A lone tryptophan, the only one in the target, sits in a mostly helical site where hydrophobic side chains mingle with glutamates and arginines. The target is a lysozyme inhibitor LprI N-terminal domain-containing protein from Methylobacteriaceae, and the binder is a nanobody of 125 residues.

Target sequence: MRYRRSLAALLLALPSAAPAAEGTCARDLLVAQSSQRVAIDRLEALGDNEADRCRGWRQHVDTMRRAATVYGRCLTGQERAERLAQVQGSEREFGELLRTRCRGK

Starting nanobody: QVQLVESGGGSVQAGGSLRLSCAASGYTFSINAMGWFRQAPGKEREGVAALSGSSGSTYYADSVKGRFTVSLDNAKNTVYLQMNSLKPEDTALYYCAASQFLSPRGPFEEYFFYWGQGTQVTVSA

Backbone model:
């Protein structure tokens, strides 16, 4: 509460409209793209242990889901469609592995 | 969806060569590994050769090492299998398949989400 009024020290105007649009999307897009690349490396490094594979696949699905949120919010047009298809497709495919190979786990 | 179309199968005498091709189309953005599996009559399907697009890592089944070569043309989204010194035991239905990654231990069938229809290779004695 007090901090909303402390921000009024900037002549009673909050930075209004789009602090999320200005810096957040640029950073979030870089993080999402880096996370995607790291996720592939992580999958390639998984061993044969079933518990480790299931944990890794869950982590992968979570990473793809978070990236999809960023791409959906921050991108538009064909670039958004392409990035979403990639990460949502990956999320769906590994979600299927979890259901069939990691039941109840 | 991703579509994989194989070509290049056929009949050849032992000692001969064939080159299989597999073109990928559609939403290929999540593909980072492509490979070949085969199923001989009465046998389980097995991984033959595979290649990771990002790392360049390759895999070959022991039975084909030194005779088969997998390669990838990224510009055409096409993977090839050059098969030399063919033997009757190489007779099988050969499938192209695609995945997001290639395990260092080889192509495990459950990780390949996209499959072609298969192309027959027949090697006569």
């Amino acid at each position: 509460m007090r901090y909303r009024r402390s921000l009024a020290a900037l002549l009673l105007a909050l930075p209004s409209a789009a602090p999320a649009a200005e810096g957040t999307c640029a950073r979030d897009l870089l993080v999402a793209q880096s996370s995607q690349r790291v996720a592939i490396d992580r999958l390639e490094a998984l061993g044969d242990n079933e518990a480790d594979r299931c944990r890794g696949w869950r982590q992968h699905v979570d990473t793809m889901r978070r990236a999809a949120t960023v791409y959906g919010r921050c991108l538009t047009g064909q670039e958004r469609a392409e990035r979403l298809a990639q990460v949502q497709g990956s999320e769906r495919e590994f979600g299927e592995l979890l259901r069939t190979r990691c039941r109840g786990k | 969806q991703v579509q994989l179309v194989e070509s290049g199968g056929g009949s050849v005498q032992a000692g001969g060569s064939l080159r299989l091709s597999c073109a990928a189309s559609g939403y290929t953005f999540s593909i980072n590994a492509m490979g070949w599996f085969r199923q001989a009559p009465g046998k389980e399907r097995e991984g033959v050769a595979a290649l990771s697009g990002s790392s360049g890592s390759t895999y070959y089944a022991d039975s084909v090492k030194g005779r088969f070569t997998v390669s990838l043309d990224n510009a055409k989204n096409t993977v090839y299998l050059q098969m030399n010194s063919l033997k009757p035991e190489d007779t099988a239905l050969y499938y192209c398949a695609a995945s997001q990654f290639l395990s260092p231990r080889g192509p495990f069938e459950e990780y390949f989400f996209y499959w072609g229809q298969g192309t027959q290779v027949t090697v006569s004695a």

Every structure and binding effect here is a computed estimate, plausible but never measured. Residues are numbered sequentially along each chain, not by an antibody scheme.

At the start, the nanobody's CDR3 loop makes most of the contacts. Its Phe101, Tyr111 and Phe113 together cover the target's Leu43, Trp57, Phe94 and Leu97, while its Gln100 and Tyr114 hydrogen-bond to the target's Glu93.

Is S54N expected to increase the nanobody's affinity for the target?

No, little change is expected. Ser54 in CDR2 has no lasting contact, whereas Asn54 hydrogen-bonds to the target's Asp41. The binder's Ser52 also gains a bond to target Glu44, while its Phe113 loses touch with target Leu97. The new bonds may merely replace bonds to water. The starting design stays.

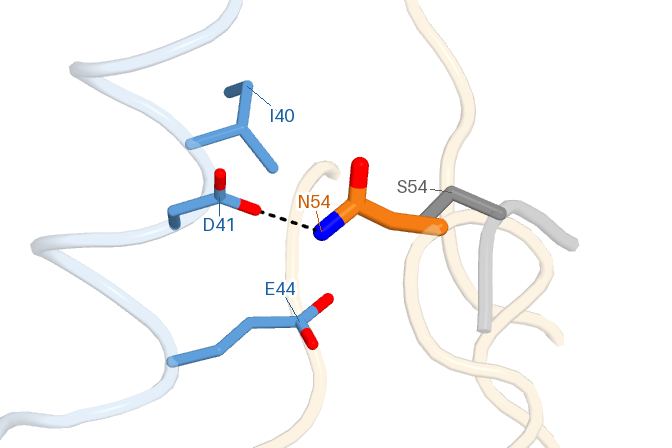
S54N beside target Ile40, Asp41 and Glu44, with the old side chain gray, the new one orange and target residues blue. These views use one predicted model apiece and draw its polar contacts as dashes; the discussion ignores those that don't recur across predictions.

Does S103F strengthen the binder's hold on the target?

Yes, predicted binding is far stronger. Ser103 in CDR3 makes no steady contact, but Phe103 lies against the target's Ile40, Leu43 and Glu44, probably burying nonpolar surface that serine cannot reach. Among other adjustments, the binder's Arg105 gains a backbone hydrogen bond to target Glu44, and its Glu110 loses a salt bridge to target Arg101. This becomes the best design so far.

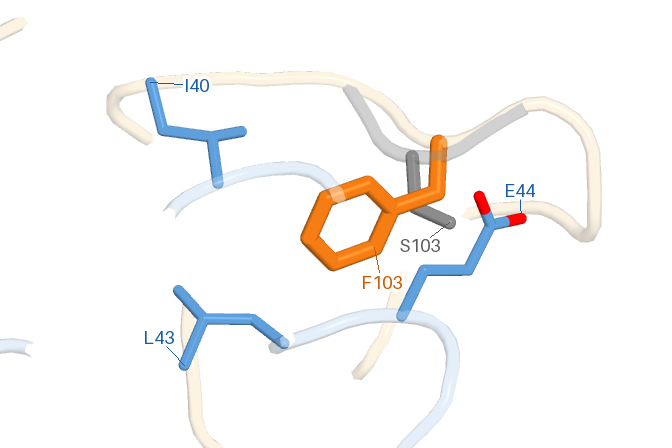
S103F with target Ile40, Leu43 and Glu44, the old binder laid onto the new pose.

Relative to the best design so far, is the Y111S variant a tighter or a looser binder?

Much looser, by prediction. Tyr111 in CDR3 nestles among the target's Leu43, Trp57, Phe94 and Leu97 and hydrogen-bonds to the tryptophan. With serine, the nanobody cannot be placed reliably. Serine keeps a hydroxyl but lacks the ring that presumably fills this hydrophobic patch and carries the hydroxyl within reach. Tyr111 stays.

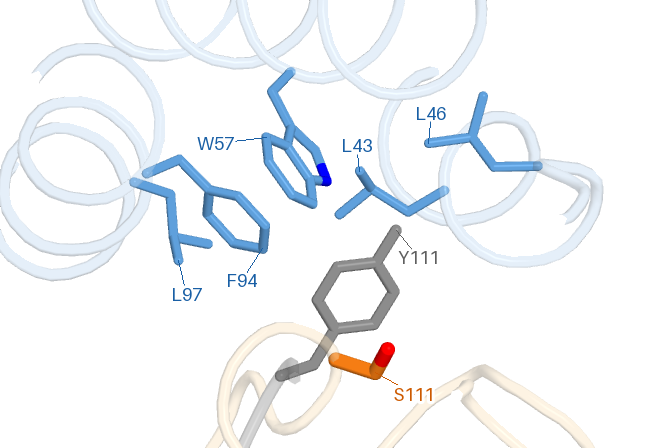
Y111S among target Leu43, Leu46, Trp57, Phe94 and Leu97.

Should F29L be adopted to improve affinity?

It is optional, since modelled binding seems unaffected. Phe29 in CDR1 rests on the target's Ala85, and Leu29 only grazes that residue and the target's Arg92. The ring apparently contributes little at this edge of the interface. The mutation is not carried forward.

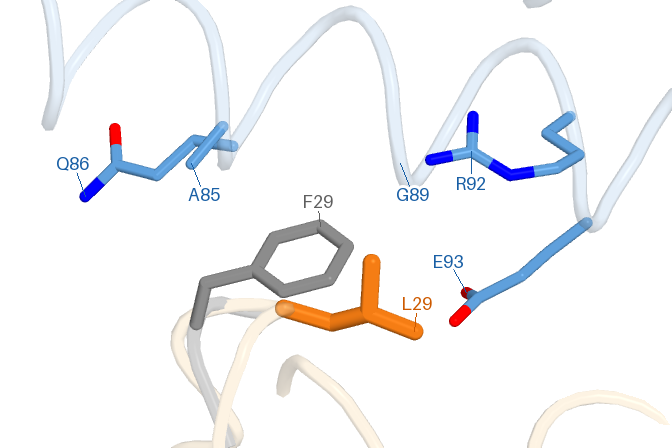
F29L near target Ala85, Gln86, Gly89, Arg92 and Glu93.

Does F113W affect how the nanobody binds?

It seems to: predicted binding weakens sharply. Phe113 in CDR3 sits against the target's Glu93 and Phe94, and the tryptophan variant finds no convincing fit. Both side chains are aromatic, so the likely trouble is that the larger indole does not suit the space. Phe113 is retained.

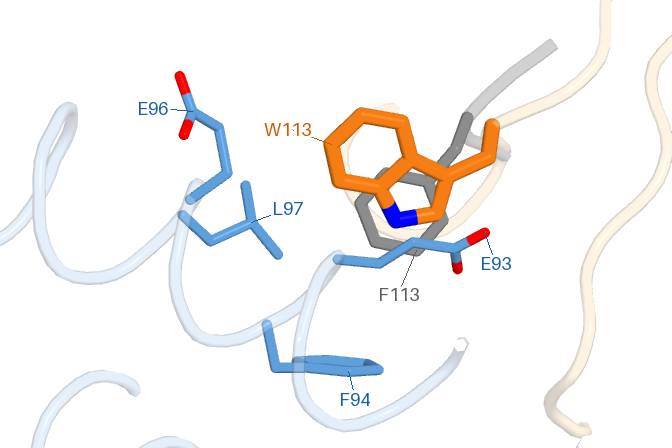
F113W beside target Glu93, Phe94, Glu96 and Leu97.

F101Y: keep or toss, as far as binding goes?

Keep, because computed binding improves. Phe101 in CDR3 touches the target's Ile40, Leu43 and Phe94. Tyrosine preserves these contacts, reaches target His60 and hydrogen-bonds to target Ser90, suggesting that this hydrophobic spot has a polar partner for a hydroxyl. Meanwhile the binder's Gln100 gives up its own bond to Ser90 and settles against target Gln86, and its Ser30 loses a bond to target Glu93. The best design so far now includes Tyr101.

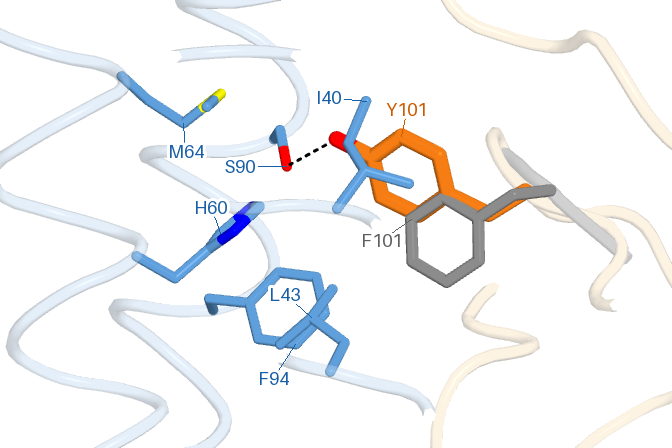
F101Y among target Ile40, Leu43, His60, Met64, Ser90 and Phe94.

Are L102I and E110S together expected to raise affinity?

No, a large decrease is expected. In CDR3, Leu102 has no regular contact with the target, while Glu110 forms a salt bridge with the target's Arg53. The double mutant yields no dependable complex. The lost charge could be responsible, or the branching of isoleucine could disturb the loop, and this round cannot separate the two. Neither is kept.

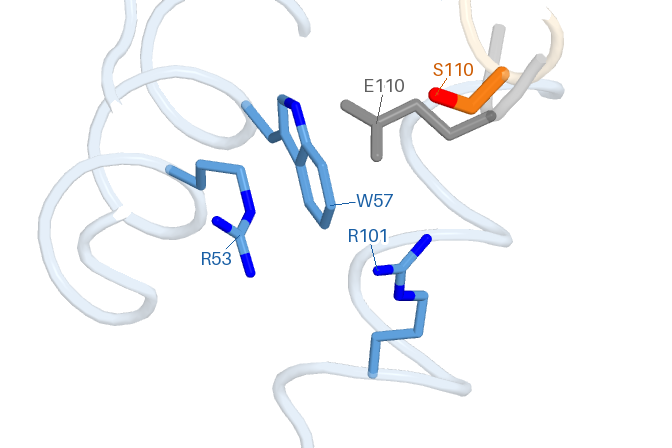
E110S near target Arg53, Trp57 and Arg101.

Do R105T and F113Y give the binder a firmer grip?

No, modelled binding gets much weaker. The binder's Arg105 engages the target's Glu44 through a salt bridge, backbone hydrogen bonds and packing, and its Phe113 meets target Glu93, Phe94 and Leu97. With both changed, the binding position is uncertain. Threonine lacks arginine's reach and charge, and tyrosine brings a hydroxyl toward nonpolar surface, so either could be at fault. Both are dropped.

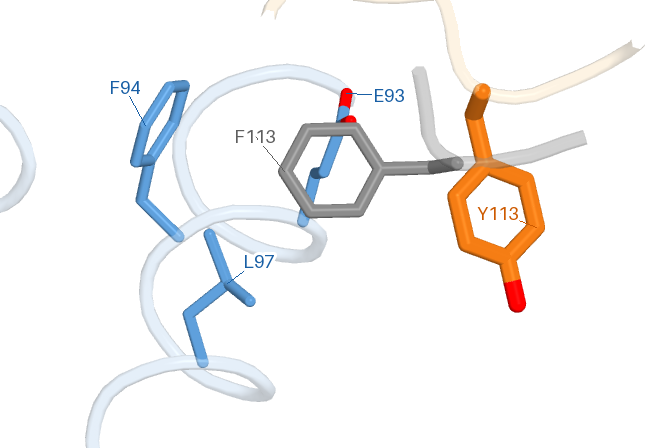
F113Y beside target Glu93, Phe94 and Leu97.

Does the F103L variant bind more tightly or more loosely than the best design so far?

Far more loosely, the prediction says. The binder's Phe103 spans the target's Ile40, Leu43 and Glu44, and with leucine no trustworthy arrangement emerges. Leucine is hydrophobic too, so the breadth or flatness of the ring probably matters. Phe103 remains.

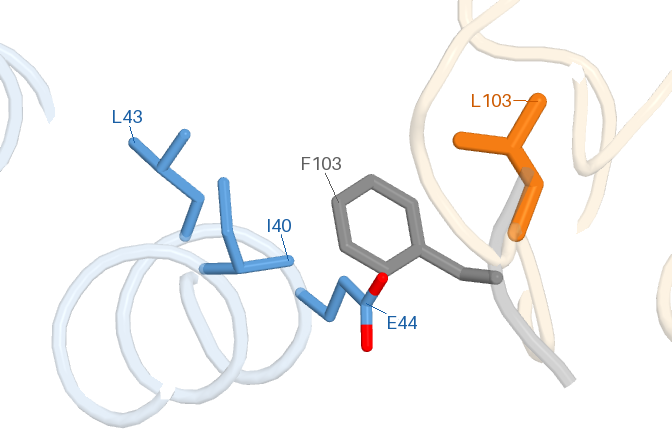
F103L against target Ile40, Leu43 and Glu44.

Does Y114F belong in a higher-affinity design?

No, it seems to undermine predicted binding badly. Tyr114 in CDR3 leans on the target's Glu93 and hydrogen-bonds to it, while the phenylalanine variant has no well-defined docking. Only the hydroxyl is removed, which points to its bond with the glutamate as important. Tyr114 stays.

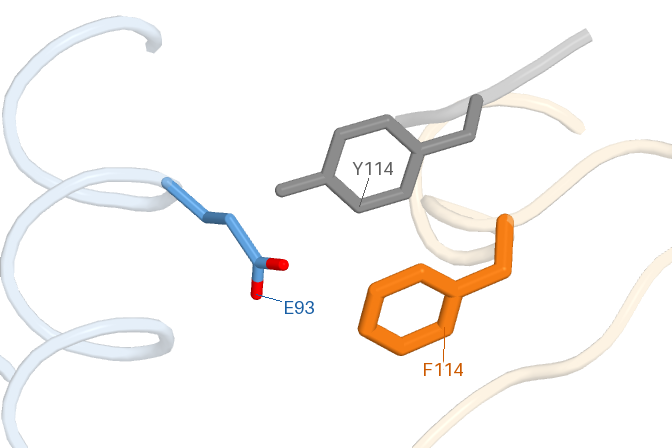
Y114F next to target Glu93.

Does Y101M make a difference to binding?

Apparently so: computed binding falls a long way. The binder's Tyr101 fits among the target's Ile40, Leu43, His60 and Phe94 and bonds to Ser90. Methionine leaves the complex unresolved. Since both phenylalanine and tyrosine are accommodated here, a flexible chain seems a poor substitute for a rigid ring. The mutation is discarded.

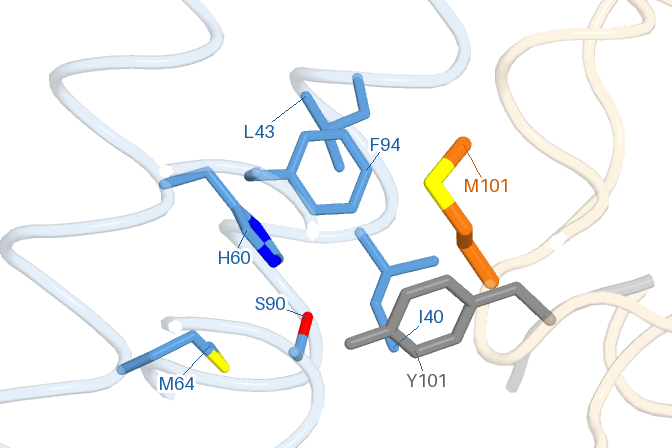
Y101M among target Ile40, Leu43, His60, Met64, Ser90 and Phe94.

S99G with Q100F: keep or toss?

Keep, as binding is predicted to improve. CDR3 position 99 has no steady contact before or after. Gln100 touches the target's Gln86 and bonds to its backbone, whereas Phe100 lies over target Gly89, Ser90 and Glu93. A helical glycine leaves room for a ring, which may explain the gain, although the binder's new Gly99 could also help the loop adjust. The binder's Tyr101 gains a hydrogen bond to target His60, while its Phe29 leaves target Ala85 and its Tyr111 loses a bond to the backbone of target Leu43. Both mutations join the best design so far.

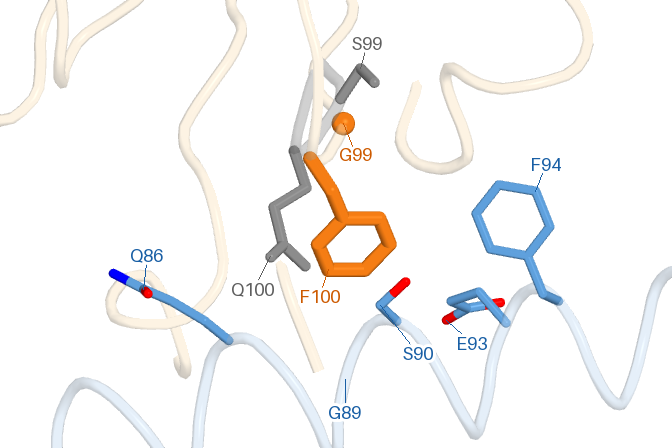
Q100F and S99G with target Gln86, Gly89, Ser90, Glu93 and Phe94.

Is higher affinity expected from S30Y combined with F113W?

No, a steep drop is expected. Ser30 in CDR1 touches the target's Ala85, and the binder's Phe113 contacts target Glu93 and Phe94. The variant cannot be positioned with any certainty. F113W was already damaging alone in an earlier design and could account for this, leaving the effect of Tyr30 unknown. Neither goes forward.

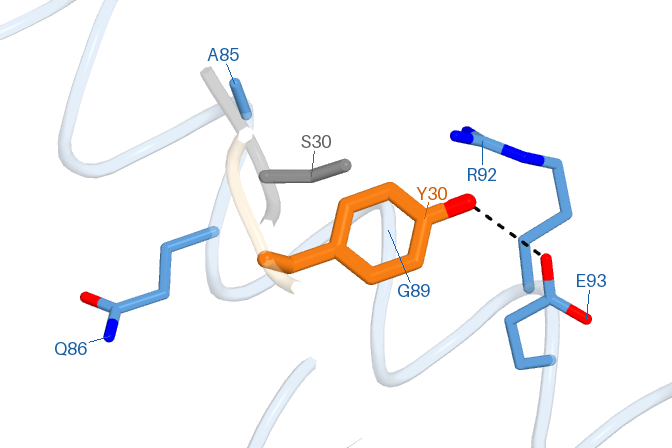
S30Y near target Ala85, Gln86, Gly89, Arg92 and Glu93.

Does F103V help the binder hold on?

No, its modelled hold is much weaker. Val103 still touches the target's Leu43 and Glu44 but, unlike phenylalanine, misses Ile40. The binder's Tyr101 also loses its hydrogen bonds to target His60 and Ser90 and its contact with Phe94. The ring at 103 may therefore help seat the nearby tyrosine, and it is retained.

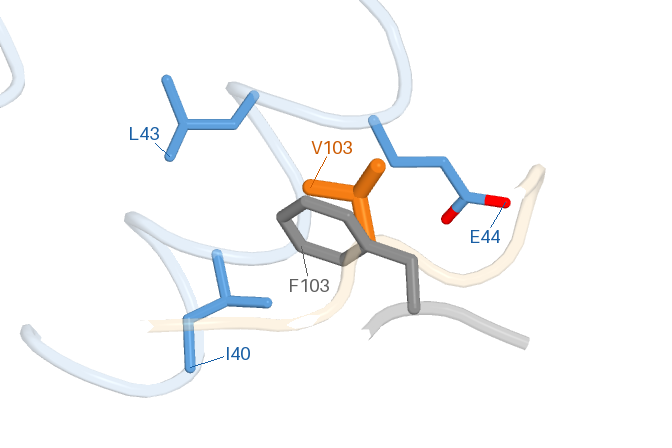
F103V against target Ile40, Leu43 and Glu44.

Compared with the best design so far, is F103S tighter or looser?

It is predicted to be far looser. Restoring the original serine removes the ring from the target's Ile40, Leu43 and Glu44, and no credible binding mode remains. The starting design does dock with serine here, a difference the contacts do not explain, but both comparisons favor phenylalanine. Phe103 stays.

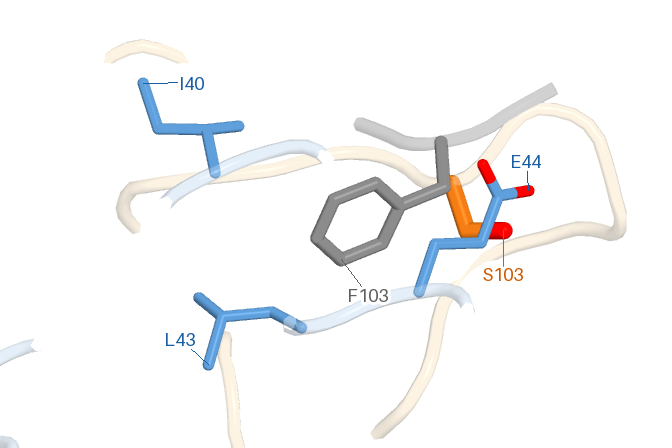
F103S with target Ile40, Leu43 and Glu44, the variant laid onto the earlier design's pose.

Should F100V be taken up for the sake of affinity?

No, it seems to cost a great deal of computed binding. The binder's Phe100 covers the target's Gly89, Ser90 and Glu93, but Val100 meets target Phe94 instead, and the nanobody shifts. CDR1 rearranges its contacts, and the binder's Tyr101 loses its contact with target Leu43 and its bond to His60. With Gly99 unchanged, this suggests that a short, branched side chain cannot replace the ring. Phe100 is kept.

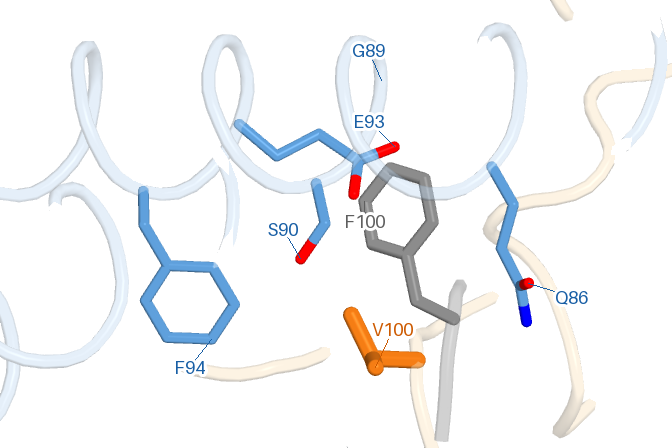
F100V with target Gln86, Gly89, Ser90, Glu93 and Phe94.

Do F103H and Y114H together alter binding?

They seem to: predicted binding is greatly weakened. The binder's Phe103 covers the target's Ile40, Leu43 and Glu44, and its Tyr114 bonds to target Glu93. With histidines, the nanobody has no clear placement. The smaller, polar ring may suit the hydrophobic patch poorly or fall short of Glu93, but the blame cannot be divided. Both are rejected.

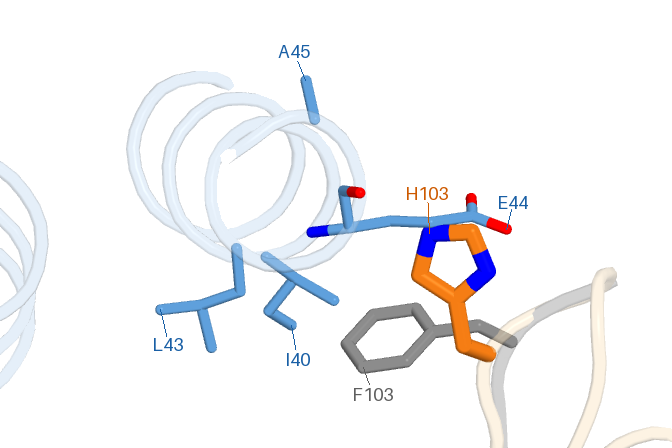
F103H with target Ile40, Leu43, Glu44 and Ala45, the variant laid onto the earlier design's pose.

Y27L: worth keeping for binding, or one to toss?

Keep it, since modelled binding improves. Tyr27 in CDR1 rests against the target's Ala85, whereas Leu27 makes no consistent contact. Instead, the binder's Ile31 comes to lie on target Glu82, Ala85 and Gln86. The benefit is probably indirect, with the smaller residue letting CDR1 settle differently along the helix.

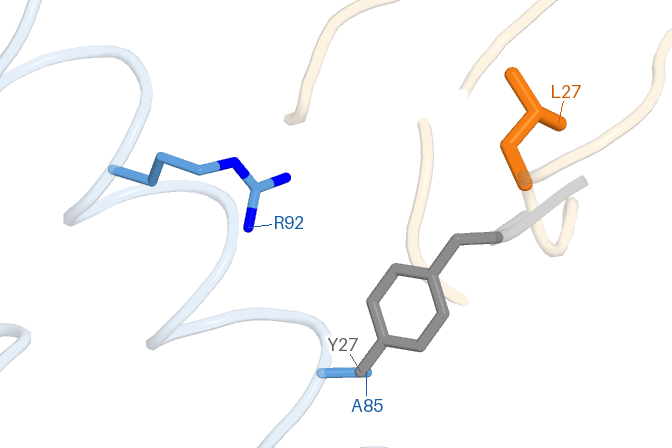
Y27L near target Ala85 and Arg92.

Which design comes out best overall?

The one carrying Y27L, S99G, Q100F, F101Y and S103F. It is predicted to bind far better than the starting nanobody, and its interface is modelled with confidence.

Final sequence: QVQLVESGGGSVQAGGSLRLSCAASGLTFSINAMGWFRQAPGKEREGVAALSGSSGSTYYADSVKGRFTVSLDNAKNTVYLQMNSLKPEDTALYYCAAGFYLFPRGPFEEYFFYWGQGTQVTVSA

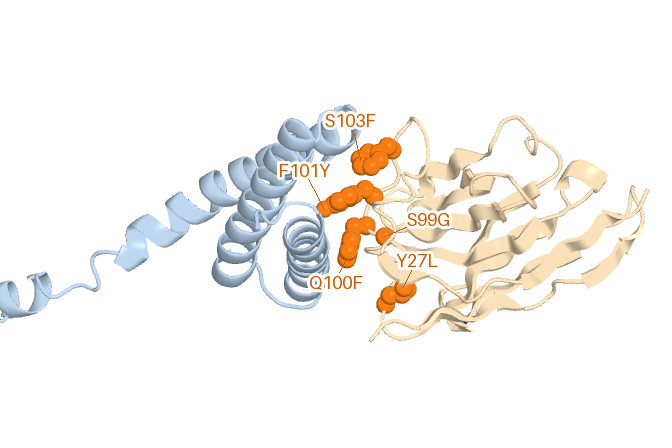
The whole final complex, with the target pale blue, the binder pale orange and the side chains that differ from the start as orange spheres.

What does this target want from a binder?

The predictions favor an aromatic CDR3 with each ring matched to its place. Phe103 covers the target's Ile40 and Leu43, and Phe100 lies over its Gly89. Tyr101 combines hydrophobic packing with hydrogen bonds to target His60 and Ser90. Tyr111 and Phe113 share the target's patch of Trp57, Phe94 and Leu97, and Tyr114 offers a hydroxyl to target Glu93.

Around this core, the binder's Arg105 pairs with target Glu44 and its Glu110 with target Arg53 and Arg101, though neither is tested alone. In CDR1, the predictions prefer leucine to tyrosine at 27, with Ile31 against the target, while the swaps tried at binder positions 29 and 54 matter little.

The predictions argue against smaller or nonaromatic replacements for the binder's rings at 100, 101, 103 and 111, against enlarging Phe113 to tryptophan, and against removing the hydroxyl of Tyr114.